User: The target is NADH-quinone oxidoreductase subunit C from a Candidatus Bathyarchaeota archaeon.

Target sequence: MIEVLNSLRDLLGSDLFDFYRDRYGRYYLLTKAERILDVVGLIVKFDGRFIALSANDLGSLGFELIYHFDFSGFGEPHVVSIKVRVSRENPVIKSIVNIVEAANWAEREIMELMGVKFEGHPDPRRLFLPYAWPKEEVA

Starting binder: SKELERLKKKIEKKAERFADELNKKYGSDFKAEVKFYPDGKVGFFFDDNGELQYVKTGVEDPEDKEKVEEMLDEFKERVEELVQ

Predicted complex (target, then binder):
């Protein structure tokens, strides 16, 4: 974990607003929404695997998106959670699907539930249109 | 500025002394660092045996000595909670 965490620190610099480890040994960091592709690209470079994307409604402060990744092979809890915030009046962030295809459904659900726009995401409405989604389609 | 450089040295020295005191108390290899970024932000970093454990980076006026020292005090308090 030392190399992963040090590389994230060096990547983000002053954009690393907050970082801590909880009592269960999970890592959390807070950065700018604009840095999400940089962070996810680095995580994937270190073989981090996408677990989940969650979102919190912060009221007038906007939305907080939390991207959860797992790093296998450490034998300890090794979840890294990336927090970013988007404003309520312009709730836009770049989609990570081109780097992490597994995030597709999670981004779609958050877009529908909270109105956060994921730039570059495949149109989720195309997947639910009357002509039926091709279930055998390969990404 | 000369005032910013004096503040920077003072804060860096305080962070180093804080880590030294913790290392005496717990027999550990802790490090505390401060970075004054070109964009005006100030970051406080805490490591345990080379592993990053805590960071706080503020959007503060680095020439506001009182606020920078307040950030250092909050950082120390948070680290003391972590190492107990």
């Amino acid at each position: 974990m030392i190399e992963v965490l040090n590389s994230l620190r060096d990547l983000l610099g002053s954009d690393l607003f907050d970082f801590y480890r909880d009592r269960y040994g999970r890592y959390y960091l807070l950065t700018k929404a604009e840095r999400i592709l940089d962070v996810v690209g680095l995580i994937v470079k270190f073989d981090g695997r996408f677990i989940a994307l969650s979102a919190n409604d912060l009221g007038s402060l906007g939305f907080e998106l939390i991207y959860h990744f797992d790093f296998s092979g450490f034998g300890e809890p090794h979840v890294v959670s990336i927090k970013v915030r988007v404003s309520r009046e312009n709730p836009v962030i770049k989609s990570i699907v081109n780097i992490v295809e597994a995030a597709n459904w999670a981004e779609r659900e958050i877009m529908e539930l909270m109105g956060v726009k994921f730039e570059g995401h495949p149109d989720p409405r195309r997947l639910f249109l009357p002509y039926a989604w091709p279930k055998e389609e390969v990404a | 500025s000369k005032e910013l450089e004096r503040l920077k040295k003072k804060i860096e020295k305080k962070a180093e002394r804080f880590a030294d005191e913790l290392n005496k108390k717990y027999g550990s290899d802790f490090k505390a660092e401060v970075k004054f970024y070109p964009d005006g932000k100030v970051g406080f970093f805490f490591d345990d045996n080379g592993e990053l454990q805590y960071v706080k980076t503020g959007v503060e006026d680095p020439e506001d000595k009182e606020k920078v020292e307040e950030m250092l005090d909050e950082f120390k308090e948070r680290v003391e909670e972590l190492v107990q």

Model: All structures and binding effects here are computed, not measured.

User: Is the variant changing the binder's Thr57 to Val worth pursuing for binding?

Model: No, it is predicted to bind far worse. In the starting design, our baseline, Thr57 in the third strand rests against target Ser14 and Phe17, pairs its backbone with Phe17 and hydrogen-bonds to the backbone of target Leu16. Valine has a similar shape but no hydroxyl, and the variant cannot be placed reliably on the target, which suggests that the bond to Leu16 matters.

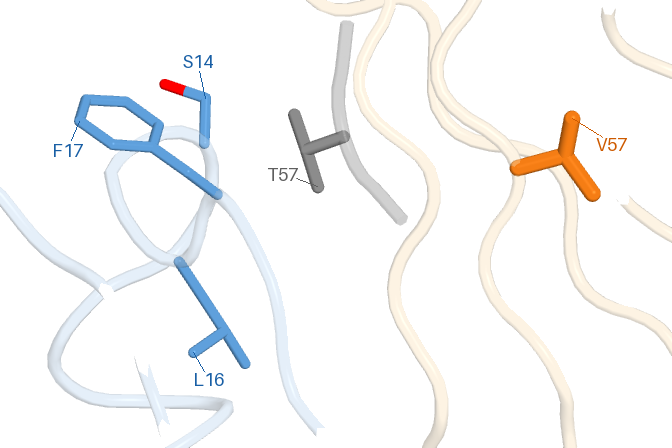
Thr57 to Val is overlaid on the baseline pose near target Ser14, Leu16 and Phe17, with the old side chain gray, the new one orange and target residues blue. Each close-up shows one of several predicted models, with close polar atoms joined by dashes; the text follows the consensus of the predictions, so the two can differ.

User: In which direction does Asp39 to Glu push binding?

Model: Sharply downward, in the prediction. Asp39 sits in a binder loop and hydrogen-bonds to target Ser14. Glutamate keeps the charge but adds a methylene, and no dependable complex emerges. That bond may need aspartate's shorter reach.

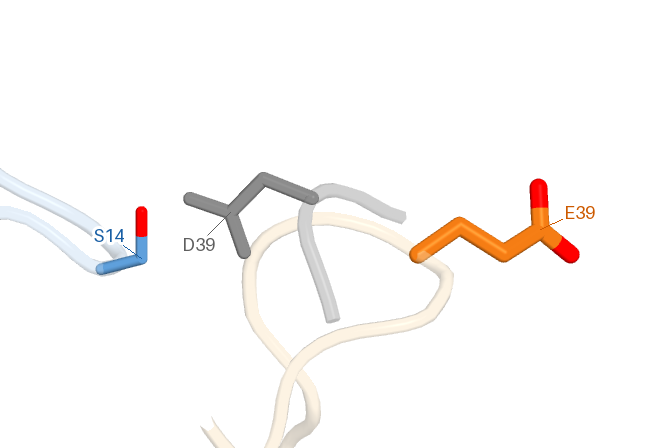
Asp39 to Glu is overlaid on the baseline pose beside target Ser14.

User: If Gly43 to Ser were adopted, would it be worth keeping?

Model: No, predicted binding declines steeply. Gly43, in the binder's second strand, has no lasting contact with the target, yet serine leaves the binding mode uncertain. The contacts do not explain this, though there may be little room for a side chain.

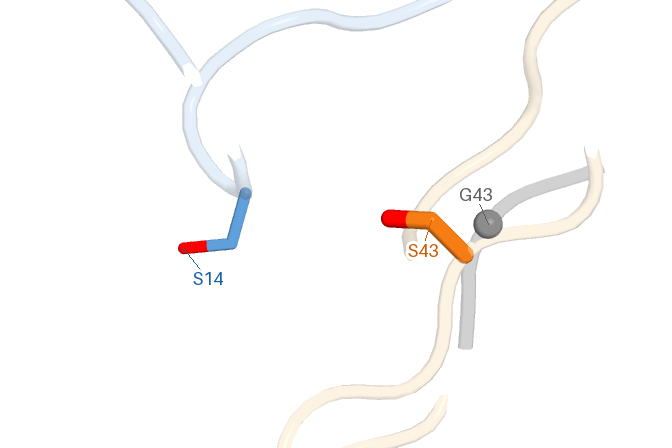
Gly43 to Ser is shown with target Ser14.

User: Does Phe45 to Gln weaken or strengthen binding?

Model: It greatly weakens predicted binding. Phe45, in the binder's second strand, lies against target Arg9, whereas the glutamine variant has no convincing placement. A flexible amide probably cannot replace the broad, flat surface that a ring offers arginine.

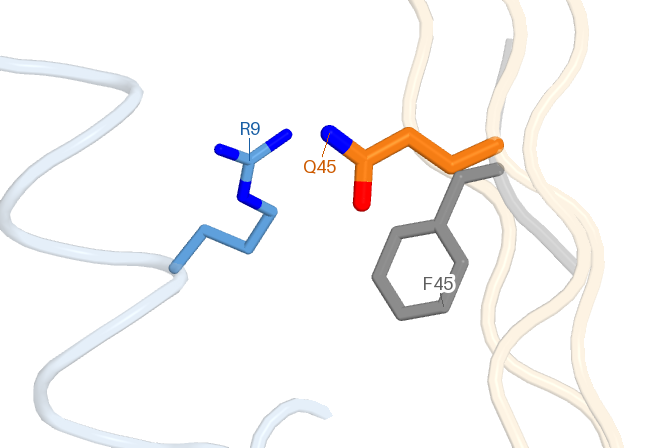
Phe45 to Gln is overlaid on the baseline pose beside target Arg9.

User: Quick sanity check on Asp39 to Met: gain, loss, or wash?

Model: A large predicted loss. Methionine removes the loop carboxylate that bonds to target Ser14, and the modelled complex becomes unreliable. Together with the glutamate result, this points to a need for a short polar side chain.

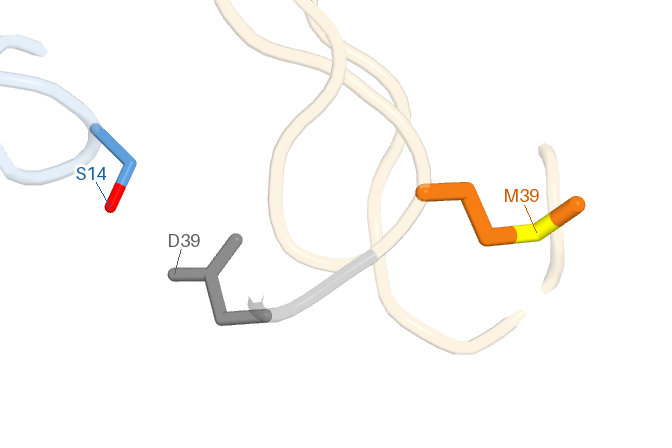
Asp39 to Met is superimposed on the baseline pose near target Ser14.

User: Predict the consequence of Tyr37 to Asn for target engagement.

Model: Much weaker engagement is expected. Tyr37, in the binder's first strand, covers Gly13 and Ser14 in a target loop. With asparagine, no clear bound arrangement appears, perhaps because it offers too little surface to lie along that loop.

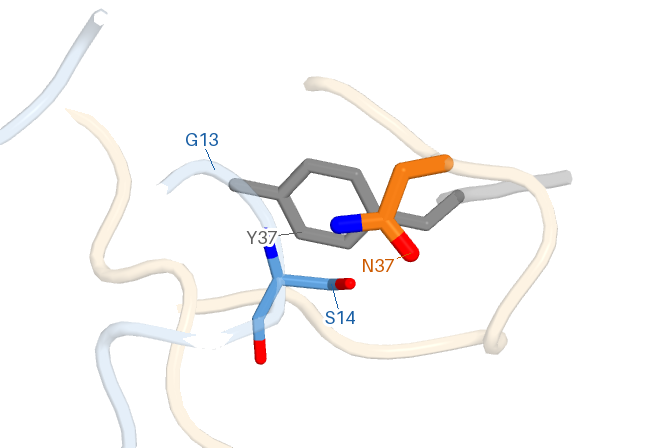
Tyr37 to Asn is overlaid on the baseline pose beside target Gly13 and Ser14.

User: Is the Leu52 to Val variant worth pursuing?

Model: No, its computed binding is far worse. Leu52, in the binder's third strand, contacts target Arg9 and Phe19. Valine keeps both, adds target Leu5 and makes a backbone hydrogen bond to target Asn6. Binder Asp47 gains a salt bridge to target Arg9, and binder Gly50 and Glu51 gain hydrogen bonds to target Asn6 and the Ile2 backbone, respectively. However, Glu51 loses its salt bridge to target Arg21, which may outweigh these additions.

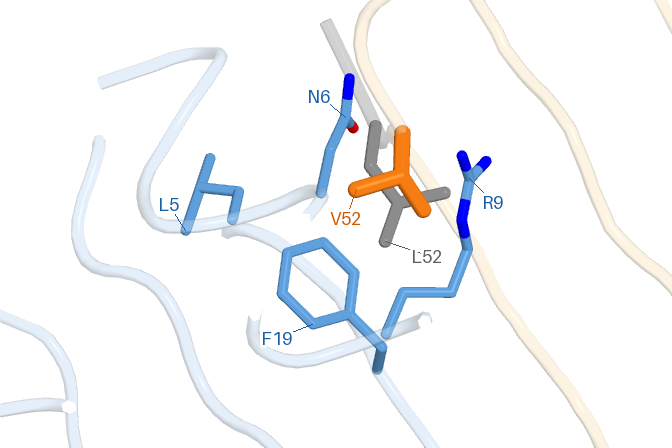
Leu52 to Val is shown with target Leu5, Asn6, Arg9 and Phe19.

User: In which direction does Leu52 to Ile push binding?

Model: Downward in the prediction, though less than valine does. Isoleucine also adds target Leu5 to the Arg9 and Phe19 contacts, and binder Asp47 again pairs with Arg9. Salt bridges disappear between binder Glu51 and target Arg21 and between binder Lys41 and target Asp15. Both replacements branch next to the backbone, which may shift how the strand sits.

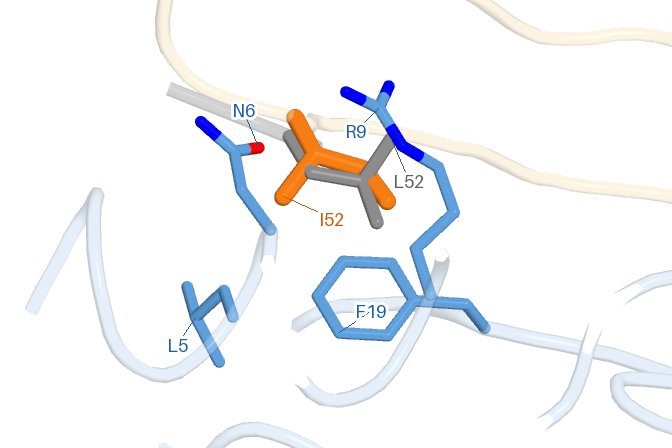
Leu52 to Ile is shown with target Leu5, Asn6, Arg9 and Phe19.

User: Would Thr57 to Gln be worth keeping for binding purposes?

Model: No, modelled binding falls sharply. Threonine's contacts with target Ser14, Leu16 and Phe17 give way to an ill-defined complex. Polarity alone seems insufficient: glutamine can form hydrogen bonds, but probably reaches too far to mimic the hydroxyl.

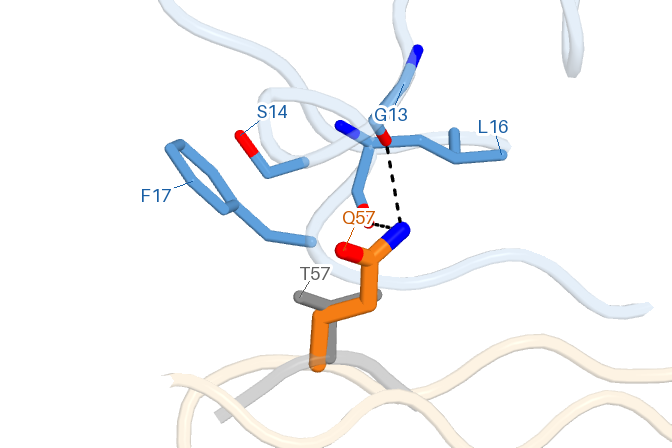
Thr57 to Gln is shown with target Gly13, Ser14, Leu16 and Phe17.

User: Does Asp47 to Tyr weaken or strengthen binding?

Model: It greatly strengthens predicted binding, and this variant becomes the baseline. Asp47, in the binder's second strand, only grazes target Arg9, while tyrosine hydrogen-bonds to it, plausibly through its longer reach. Binder Tyr54 also comes to rest against target Tyr20, although the salt bridge from binder Lys41 to target Asp15 is lost.

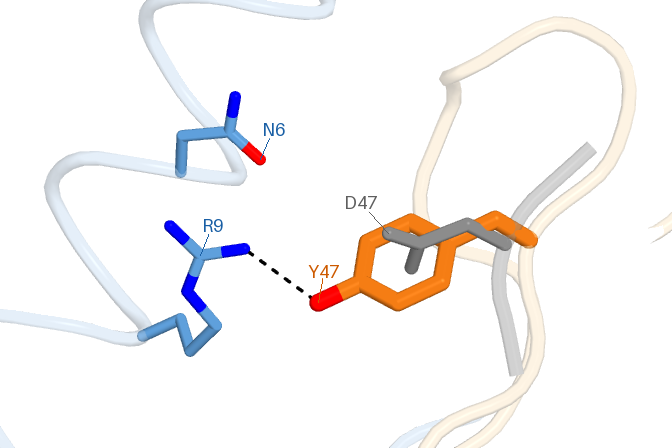
Asp47 to Tyr is shown with target Asn6 and Arg9.

User: Quick check on Gln53 to Leu: gain, loss, or wash?

Model: A predicted gain, so Leu53 joins Tyr47 in the baseline. At this third-strand position, both residues lie against target Arg21 and share a backbone hydrogen bond with it. The new contacts are elsewhere: binder Asp48 meets Arg21 and forms a salt bridge, and Leu82 in the binder's second helix reaches target Tyr20. Leucine may help by settling its neighbors into place.

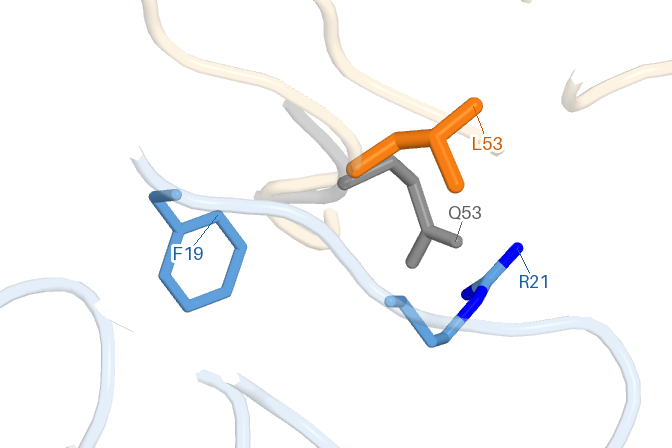
Gln53 to Leu is shown with target Phe19 and Arg21.

User: Predict the consequence of Thr57 to Leu for target engagement.

Model: Engagement is expected to be far weaker than the baseline's. Leucine still touches target Ser14 and Phe17, but loses the hydrogen bonds to the Leu16 and Phe17 backbones. Binder Lys41 gains a bond to the target Ser14 backbone, while binder Asp48 loses its packing against target Arg21. Nonpolar bulk apparently cannot replace threonine's bonding.

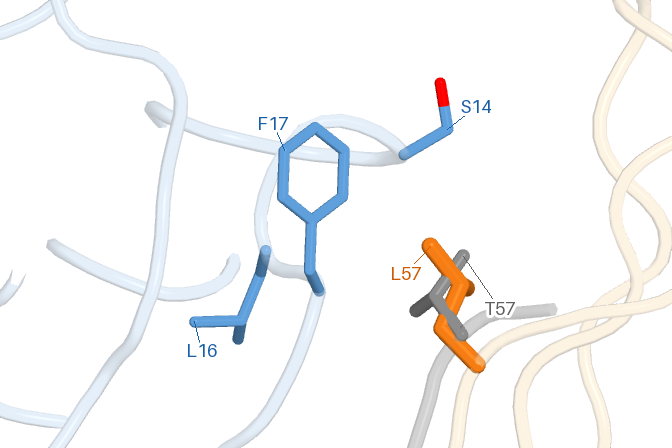
Thr57 to Leu is shown with target Ser14, Leu16 and Phe17.

User: Is the Glu5 to Lys variant worth pursuing?

Model: Not for binding, which is predicted to stay about the same, so the baseline keeps Glu5. Neither residue at this site in the binder's first helix makes sustained contact with the target, which likely explains why reversing the charge matters so little.

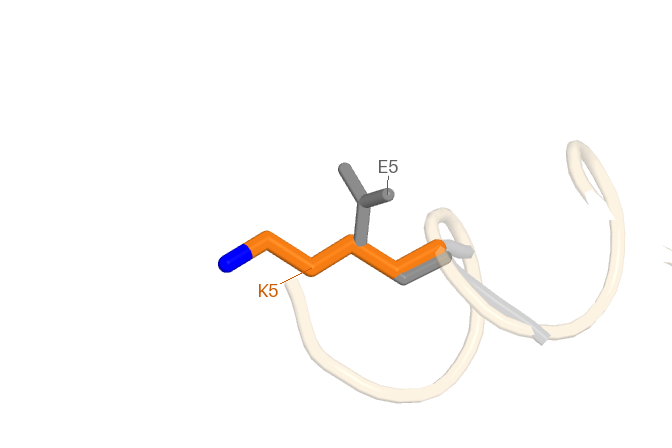
Glu5 to Lys is shown, with no target residue near enough to draw.

User: In which direction does Tyr54 to Asn push binding?

Model: Nowhere much; computed binding stays put, and Tyr54 remains. Its ring, on the binder's third strand, leans on target Tyr20, whereas asparagine only brushes target Phe19 and Tyr20. Binder Arg78 may compensate, since it now contacts Tyr20 and forms a salt bridge with target Asp18.

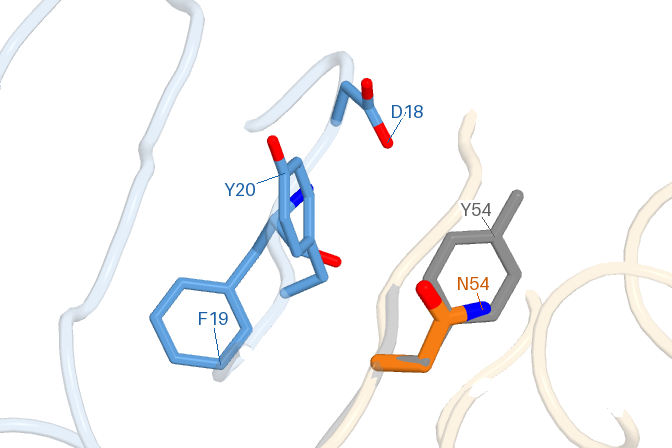
Tyr54 to Asn is shown with target Asp18, Phe19 and Tyr20.

User: If Tyr37 to Trp were adopted, would it be worth keeping?

Model: Not especially; predicted binding barely changes, and the baseline stands. Tryptophan covers target Gly13 and Ser14 as tyrosine does, suggesting that either ring serves. Binder Lys41 gains a hydrogen bond to the Ser14 backbone, while binder Leu52 loses contact with target Leu5.

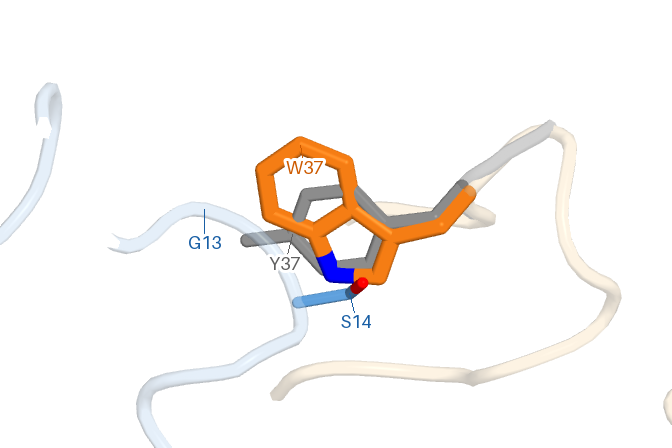
Tyr37 to Trp is shown with target Gly13 and Ser14.

User: Does Tyr37 to Leu weaken or strengthen binding?

Model: It weakens modelled binding severely. Without the ring over target Gly13 and Ser14, the binder finds no trustworthy placement. Since asparagine also fares badly and tryptophan is tolerated, a flat aromatic face seems to matter more than hydrophobicity alone.

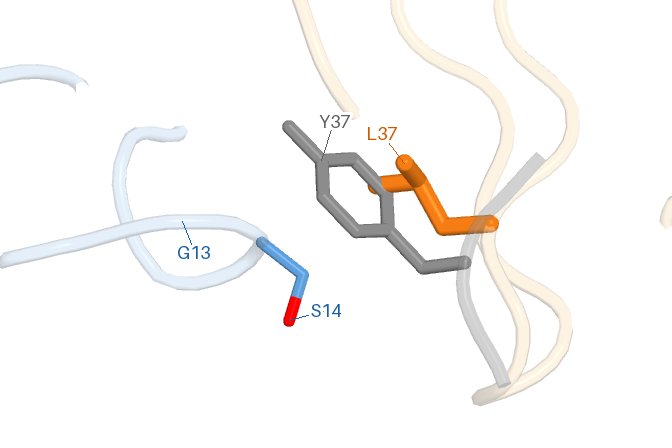
Tyr37 to Leu is overlaid on the baseline pose beside target Gly13 and Ser14.

User: Which design comes out best overall?

Model: The one carrying Asp47 to Tyr and Gln53 to Leu. It is predicted to bind far better than the starting design, with a confidently modelled interface.

Final binder: SKELERLKKKIEKKAERFADELNKKYGSDFKAEVKFYPDGKVGFFFYDNGELLYVKTGVEDPEDKEKVEEMLDEFKERVEELVQ

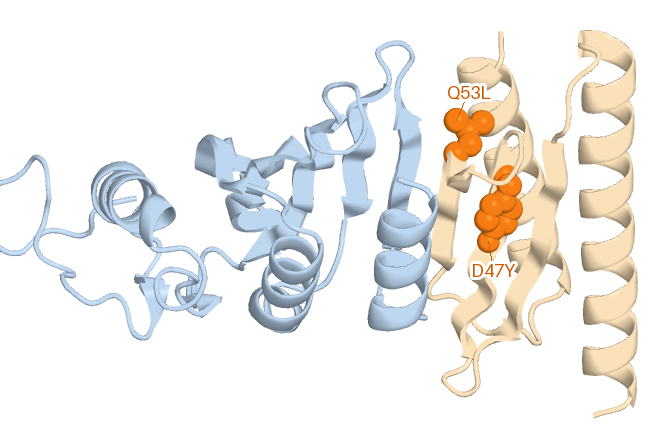
The final complex shows the target in pale blue and the binder in pale orange, with the substituted Tyr47 and Leu53 side chains as orange spheres.

User: What does this target want from a binder?

Model: The predictions favor a binder strand that pairs with the target's own, through backbone hydrogen bonds from binder Leu53, Val55 and Thr57 to target Arg21, Phe19 and Phe17. Along it, they prefer threonine's compact hydroxyl-bearing side chain at 57 and leucine at 52 and 53.

Around target Gly13 and Ser14, they favor an aromatic ring at binder position 37 and a short aspartate at 39. Target Arg9 is best served by the ring of binder Phe45 and a hydrogen bond from Tyr47, while target Arg21 pairs with the binder's acidic Asp48 and Glu51. Binder positions 5 and 54 tolerate the substitutions tried.

The predictions argue against losing the rings at binder positions 37 or 45, lengthening 39, putting serine in place of Gly43, using valine or isoleucine at 52, or making 57 nonpolar or longer.